# Nanobody mutations against a head-tail adaptor protein

The target is a head-tail adaptor protein from Actinomycetes.

Target sequence: MMFYGESVVVRTAGTVTDPYSGQAVPSWDATPIERTVDNVLVADGGSTEPQQDARNSVDSDFDLIFQAGSVPPSAQDRVVVRGLVCEVAGRPFLWRWPGSGDDAGTVVKVKIREG

Starting nanobody: QVQLVESGGGLVQAGGSLRLSCAVSGRTFSVIDVGWFRQAPGKEREFVAGIVLAFGLTYVADSAKGRFTISRDNAKNSVYLQMDSLKPEDTALYYCAAEVTLSSPKEPLSDEADYWGQGTQVTVSS

This is the structural model for those sequences.
Amino acid sequence: MMFYGESVVVRTAGTVTDPYSGQAVPSWDATPIERTVDNVLVADGGSTEPQQDARNSVDSDFDLIFQAGSVPPSAQDRVVVRGLVCEVAGRPFLWRWPGSGDDAGTVVKVKIREG
Amino acid sequence: QVQLVESGGGLVQAGGSLRLSCAVSGRTFSVIDVGWFRQAPGKEREFVAGIVLAFGLTYVADSAKGRFTISRDNAKNSVYLQMDSLKPEDTALYYCAAEVTLSSPKEPLSDEADYWGQGTQVTVSS
């Protein structure tokens, strides 16, 4: 059977009040804001062709593809993939159809965050 | 390791229809997308249609838009190209191809797919 998309959980840092300024600042000690994104394509990361193309010199454990119209993680977010907490690595980039170059989705590389 | 086998080619009169099949085997869970390409004698290989399997998102090249439809049958690990209103200029060797790797952003030029079938001949007579 051909593969299906998976659900992932995007975590954004919560906020705490800075006791000196009184302003809200991001903190991973606060409860994170979570959102589930369905139908994400999860591909193996860590391409073995890294040095020919330095544009994405970052190794990844998974490459996530988000459909057009979904909101991909920001660079500061964490993503739970298959129960594993991951961090965004590098810059998101567009995935394009051959020929026309029309947008097929957004690729976000992630690395597993182990304790 | 993924294998692709095309079938369904043949001789058909202009205005006719044909359905090509691409049977995918091996590590089918790793296949991200499948595309159909064609190459006529003396011409460059050109993209015809593609499908992102997890999304069901399809795209058909302008030369075939409105006449060709790409679809899939996940239970049979197969991708289909339904070709209607065939013209003599559709005569070509048709290949299916599969992509299993996402590396850096796609280049402005078409990327070469990771796996290719051997092709099935479509001949449209006037």

Every structure and binding outcome here comes from computational prediction, not measurement.

## CDR2 and its neighbouring loops

Step 1 makes D33->E/F55->K/S103->R in the binder. F55 rests against target L41, I65, F66 and Q67, while D33 grazes target W95 and S103 grazes target F93 and K109. The variant is predicted to bind more loosely than the starting design, which is the running best. It has no reliable placement on the target. A charge on that largely hydrophobic patch could be costly, but the three mutations are not separated.

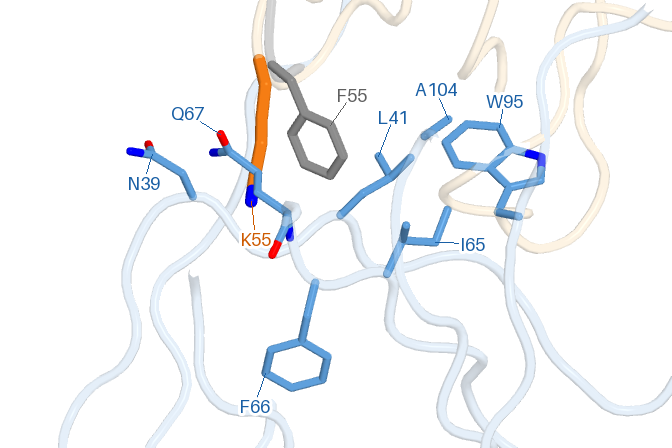
F55->K overlaid on the earlier pose, with the old side chain gray, the new one orange, and target residues including L41, I65 and F66 blue. Each close-up shows one of several predicted models, with close polar atoms joined by dashes; the text goes by what most predictions agree on, which may be fewer bonds.

Step 2, F29->L/I51->S/S103->N, changes residues that only brush the target, at its F3, W97 and F93/K109 respectively. The predicted effect is unfavorable. No dependable pose emerges, and such light contacts do not explain why.

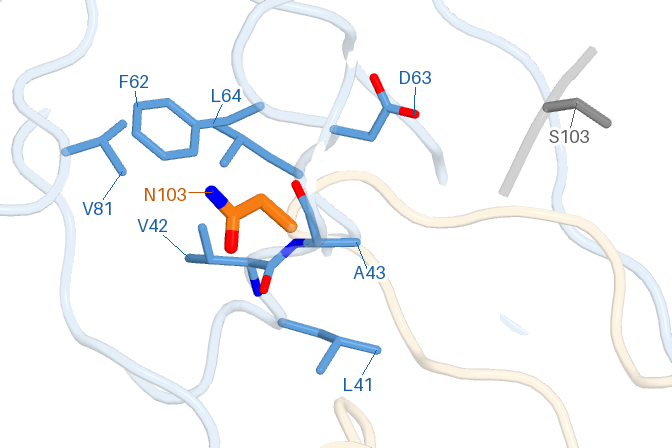
S103->N overlaid on the earlier pose, with target A43, F62 and D63.

Step 3 is L53->P/F55->S/Y59->H. Besides the F55 patch, this involves L53 on target M2 and F3, and Y59, which lies against target W97 and hydrogen-bonds to target S100. The running best is expected to remain the better binder. The variant's placement is uncertain; lost aromatic surface or a proline-constrained CDR2 could be responsible.

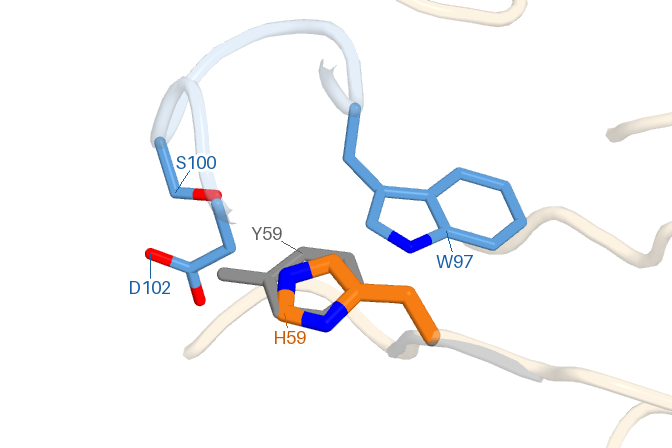
Y59->H overlaid on the earlier pose, with target W97, S100 and D102.

Step 4, F29->M/I51->W/P105->F, alters two light contacts and the proline resting on target F93. Against the running best, it is predicted to lose. No convincing complex forms in the model, perhaps because the larger rings are hard to accommodate.

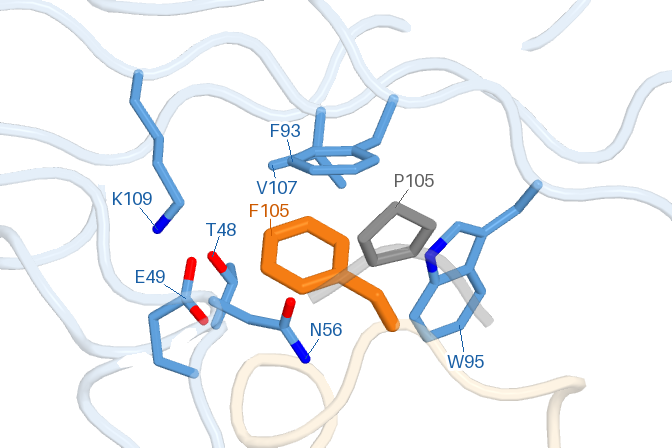
P105->F with target N56, F93 and W95.

Step 5 is I51->D/A54->I, where I51 skims target W97 and A54 meets target L41. It produces a predicted loss in binding. With no trustworthy pose, a badly placed charge and crowding are only possibilities.

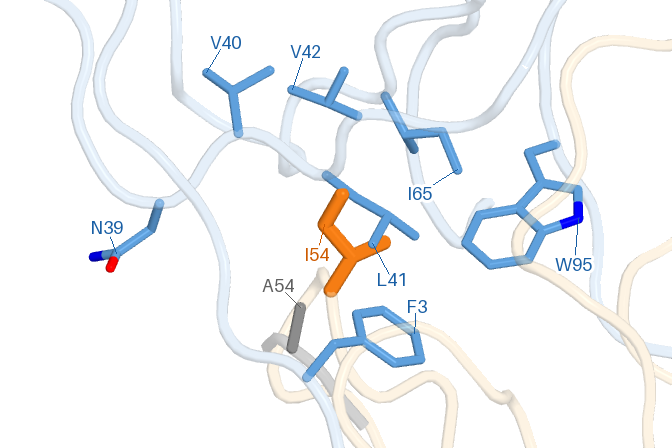
A54->I overlaid on the earlier pose, with target F3, L41 and I65.

Step 6, I51->D/F55->N, repeats the aspartate and replaces the ring on target L41 and I65. The modelled complex shows impaired binding and no settled orientation. Both mutations trade hydrophobic side chains for polar ones, which may suit this surface poorly.

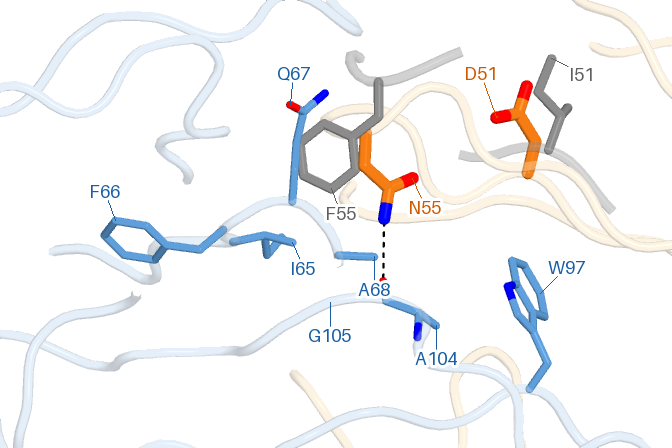
I51->D/F55->N with target I65, F66, Q67 and W97.

## CDR3 and the target's aromatic strand

Step 7, F29->L/L53->F/P105->S, changes two residues near target F3 and the proline on target F93. Predicted binding is looser than in the running best. The variant cannot be placed reliably, leaving the cause open.

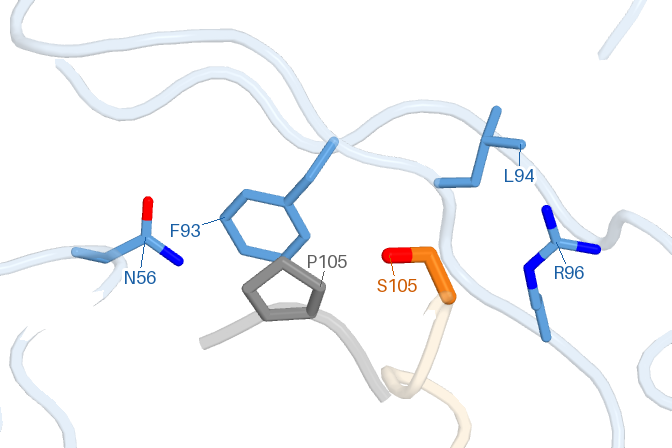
P105->S overlaid on the earlier pose, with target F93, L94 and R96.

Step 8 is V52->F/L102->Y/S110->G. V52 sits against target W95 and W97, L102 against target I65, W95 and V107, and S110 has no lasting contact. The computed effect is unfavorable. No clear pose results, possibly because the rings overfill spaces that held smaller side chains.

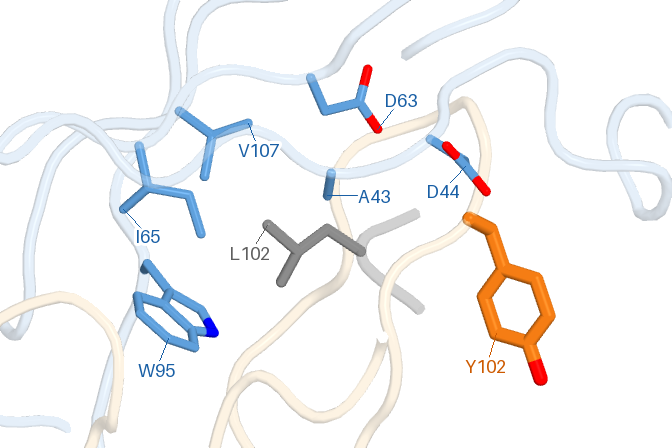
L102->Y overlaid on the earlier pose, with target I65, W95 and V107.

Step 9, still from the starting design, is F29->S/F55->W/P108->V. F29 grazes target F3, F55 covers the patch around target I65, and P108 makes no consistent contact. This variant is predicted to outperform the running best by a wide margin, and all three mutations carry forward.

W55 keeps the old contacts, reaches target W95 and hydrogen-bonds to the backbone of target N39. V108 lies against target W95 and W97 and forms a backbone hydrogen bond with target R96. Both make chemical sense: tryptophan adds surface and an NH donor, and valine has the backbone NH that proline lacks. S29 stays peripheral, and contacts shift around the target's N-terminus. No single mutation can take the credit.

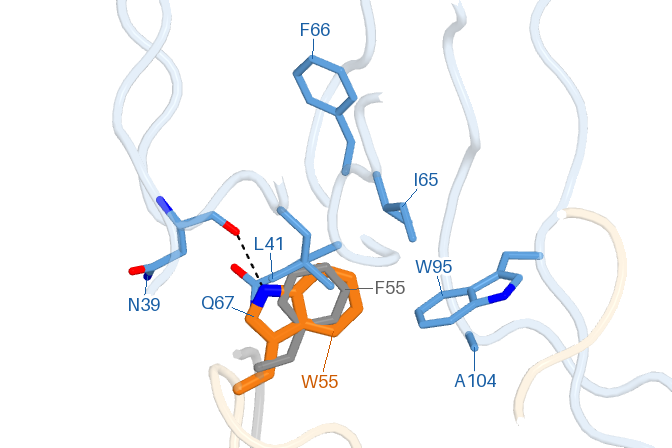
F55->W with target N39, L41, I65, F66, Q67 and W95.

Step 10 is L102->P/K106->G. L102 now touches target D63, I65 and W95, while K106 leans on target F93 and pairs with the backbone of target R96. Against the running best, it is expected to win, so both mutations are kept. P102 meets target D63, I65 and V107, and G106 retains the backbone bond without touching target F93. The contacts do not obviously explain the gain; proline and glycine may favor the loop's bound shape.

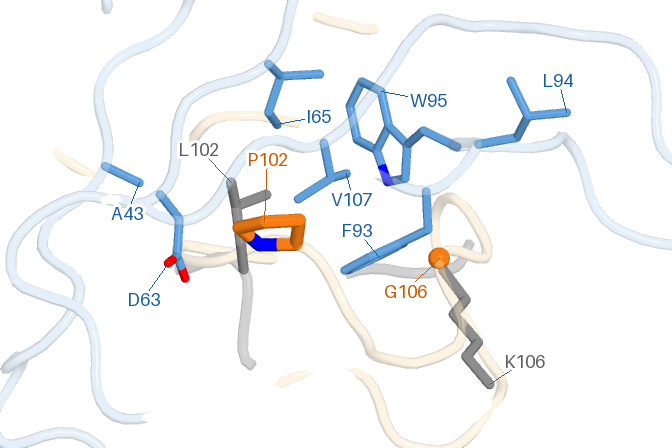
L102->P/K106->G with target D63, I65, F93 and V107.

## Around the target's W95 and W97

Step 11, L57->K/P102->I, replaces the leucine on target W97 and A104 and the proline on target D63, I65 and V107. Introduced into the running best, it produces a computed loss. K57 only grazes target W97, whereas I102 still meets target I65, W95 and V107. Poorer hydrophobic cover of target W97 is a plausible cause, as is losing proline's rigidity.

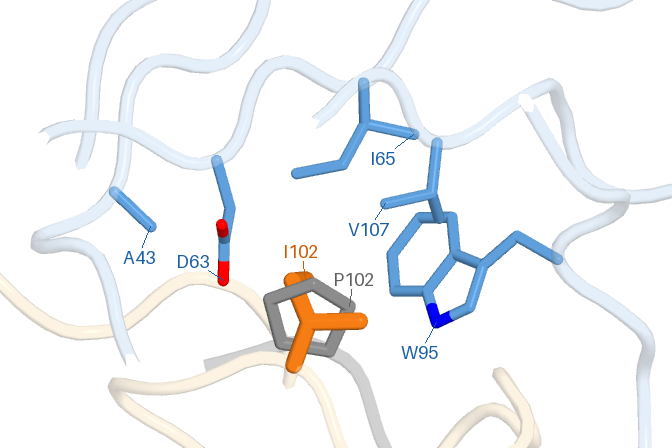
P102->I with target D63, I65, W95 and V107.

Step 12 is V52->I/E107->T/E112->D. V52 contacts target W95 and W97, E107 rests on target P98, and E112 has no stable contact. Predicted binding is essentially unchanged, and the running best stays. I52 and T107 keep the same partners and D112 gains none, although binder L57 loses target A104.

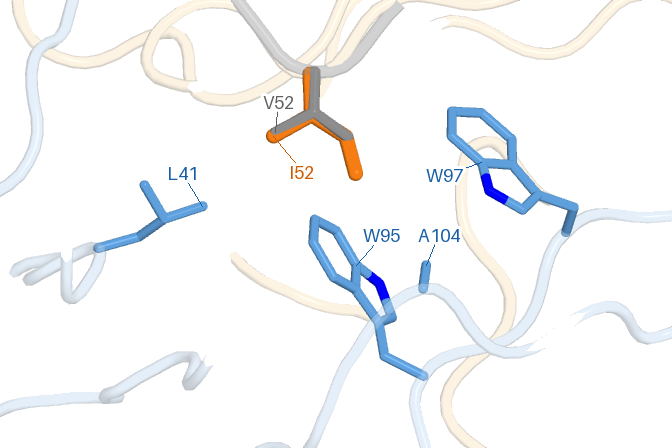
V52->I with target L41, W95, W97 and A104.

Step 13, V52->I/E107->T, changes those same contacts with target W95, W97 and P98 but leaves E112 alone. It is predicted to be on par with the running best and is not kept. The contacts match step 12, suggesting that E112->D matters little here.

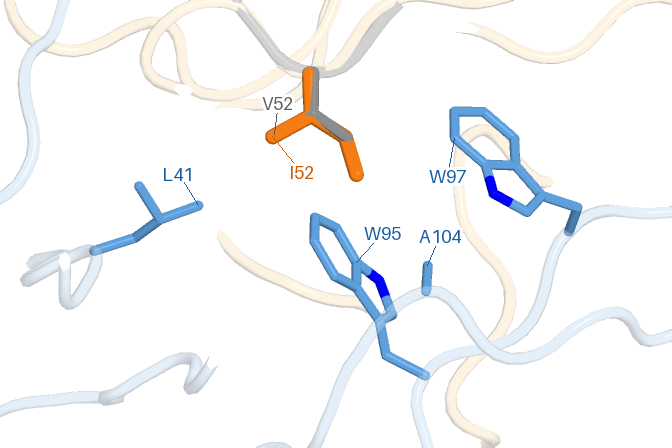
V52->I with target W95 and W97, alongside L41 and A104.

## CDR1, CDR2 and the target's N-terminus

Step 14 is S30->R/L57->K/E107->T. S30 brushes target F3, L57 touches target W97 and A104, and E107 sits on target P98. The predicted effect is unfavorable. R30 forms a salt bridge with target D44 and T107 keeps its contact, but K57 again scarcely reaches target W97. Since step 11 shares the lysine, it is the leading suspect.

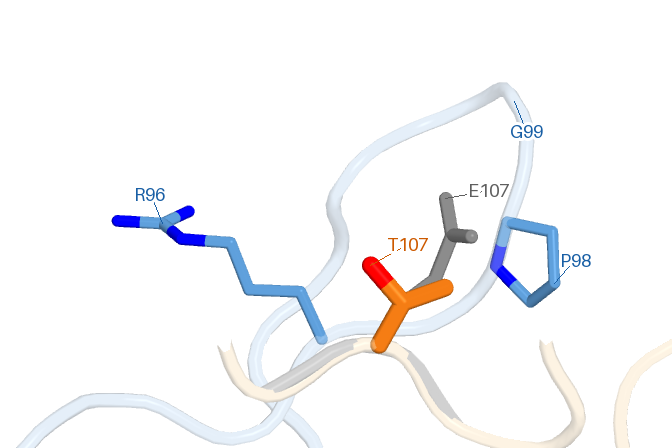
E107->T with target R96, P98 and G99.

Step 15, S30->R/V52->I/E112->D, changes the serine near target F3, the valine on target W95 and W97, and the noncontacting glutamate. It is expected to outperform the running best, and all three mutations are kept. R30 pairs with target D44, I52 stays against both target tryptophans, and binder V31 and A54 gain backbone hydrogen bonds to target M2.

The salt bridge is a plausible contributor, as the other two mutations were part of a tie in step 12, but S30->R is never tested alone. Binder L57 again loses target A104, suggesting that its contact with target W97 matters more.

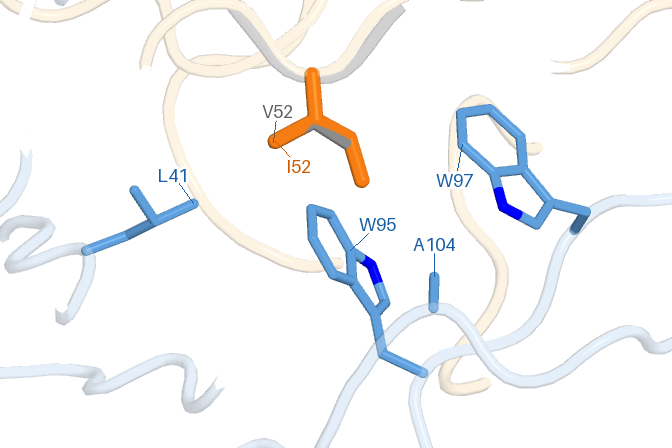
V52->I with target L41, W95, W97 and A104.

Step 16 is D33->G/L53->F/W55->Y. D33 grazes target W95, L53 now rests on target M1, and W55 spans the patch from target N39 to W95. The modelled complex shows severely impaired binding. Y55 touches target N39 and Q67 and hydrogen-bonds to the backbone of target A104, but gives up target L41, I65, F66 and W95. F53 moves to target M2, G33 has no steady partner, and binder T28 and V31 lose backbone pairing with the target's N-terminus. These losses probably outweigh the packing gained by binder I32, A54 and L57.

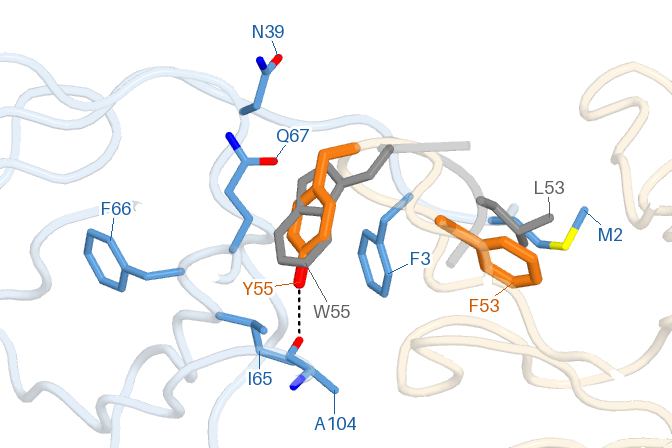
L53->F/W55->Y with target M2, N39, Q67 and A104.

## The interface as a whole

The best design comes from step 15 and is predicted to bind far better than the start. It carries F29->S/S30->R/V52->I/F55->W/L102->P/K106->G/P108->V/E112->D.

Final nanobody: QVQLVESGGGLVQAGGSLRLSCAVSGRTSRVIDVGWFRQAPGKEREFVAGIILAWGLTYVADSAKGRFTISRDNAKNSVYLQMDSLKPEDTALYYCAAEVTPSSPGEVLSDDADYWGQGTQVTVSS

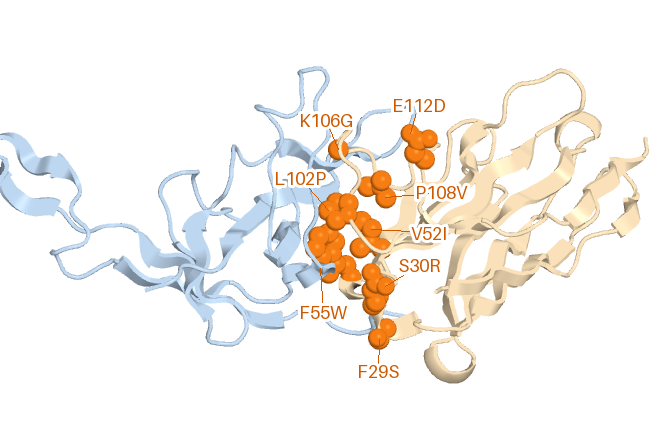
The final complex, with the target pale blue, the binder pale orange and side chains that differ from the start as orange spheres.

The predictions favor hydrophobic cover of target L41, I65, W95 and W97. On the binder, that means tryptophan at 55, valine or isoleucine at 52, leucine at 57 and valine at 108, supported by F47 and Y59. They also favor a CDR3 with P102 and G106, backbone pairing with target R96, M1 and M2, and an arginine at 30 facing target D44.

They disfavor combinations that put lysine at 57, lysine, serine, asparagine or tyrosine at 55, or bulky rings at 52 and 102. Every variant changing binder I51, L53 or P105 also fares worse. Because these mutations come in groups, the individual preferences remain inferences.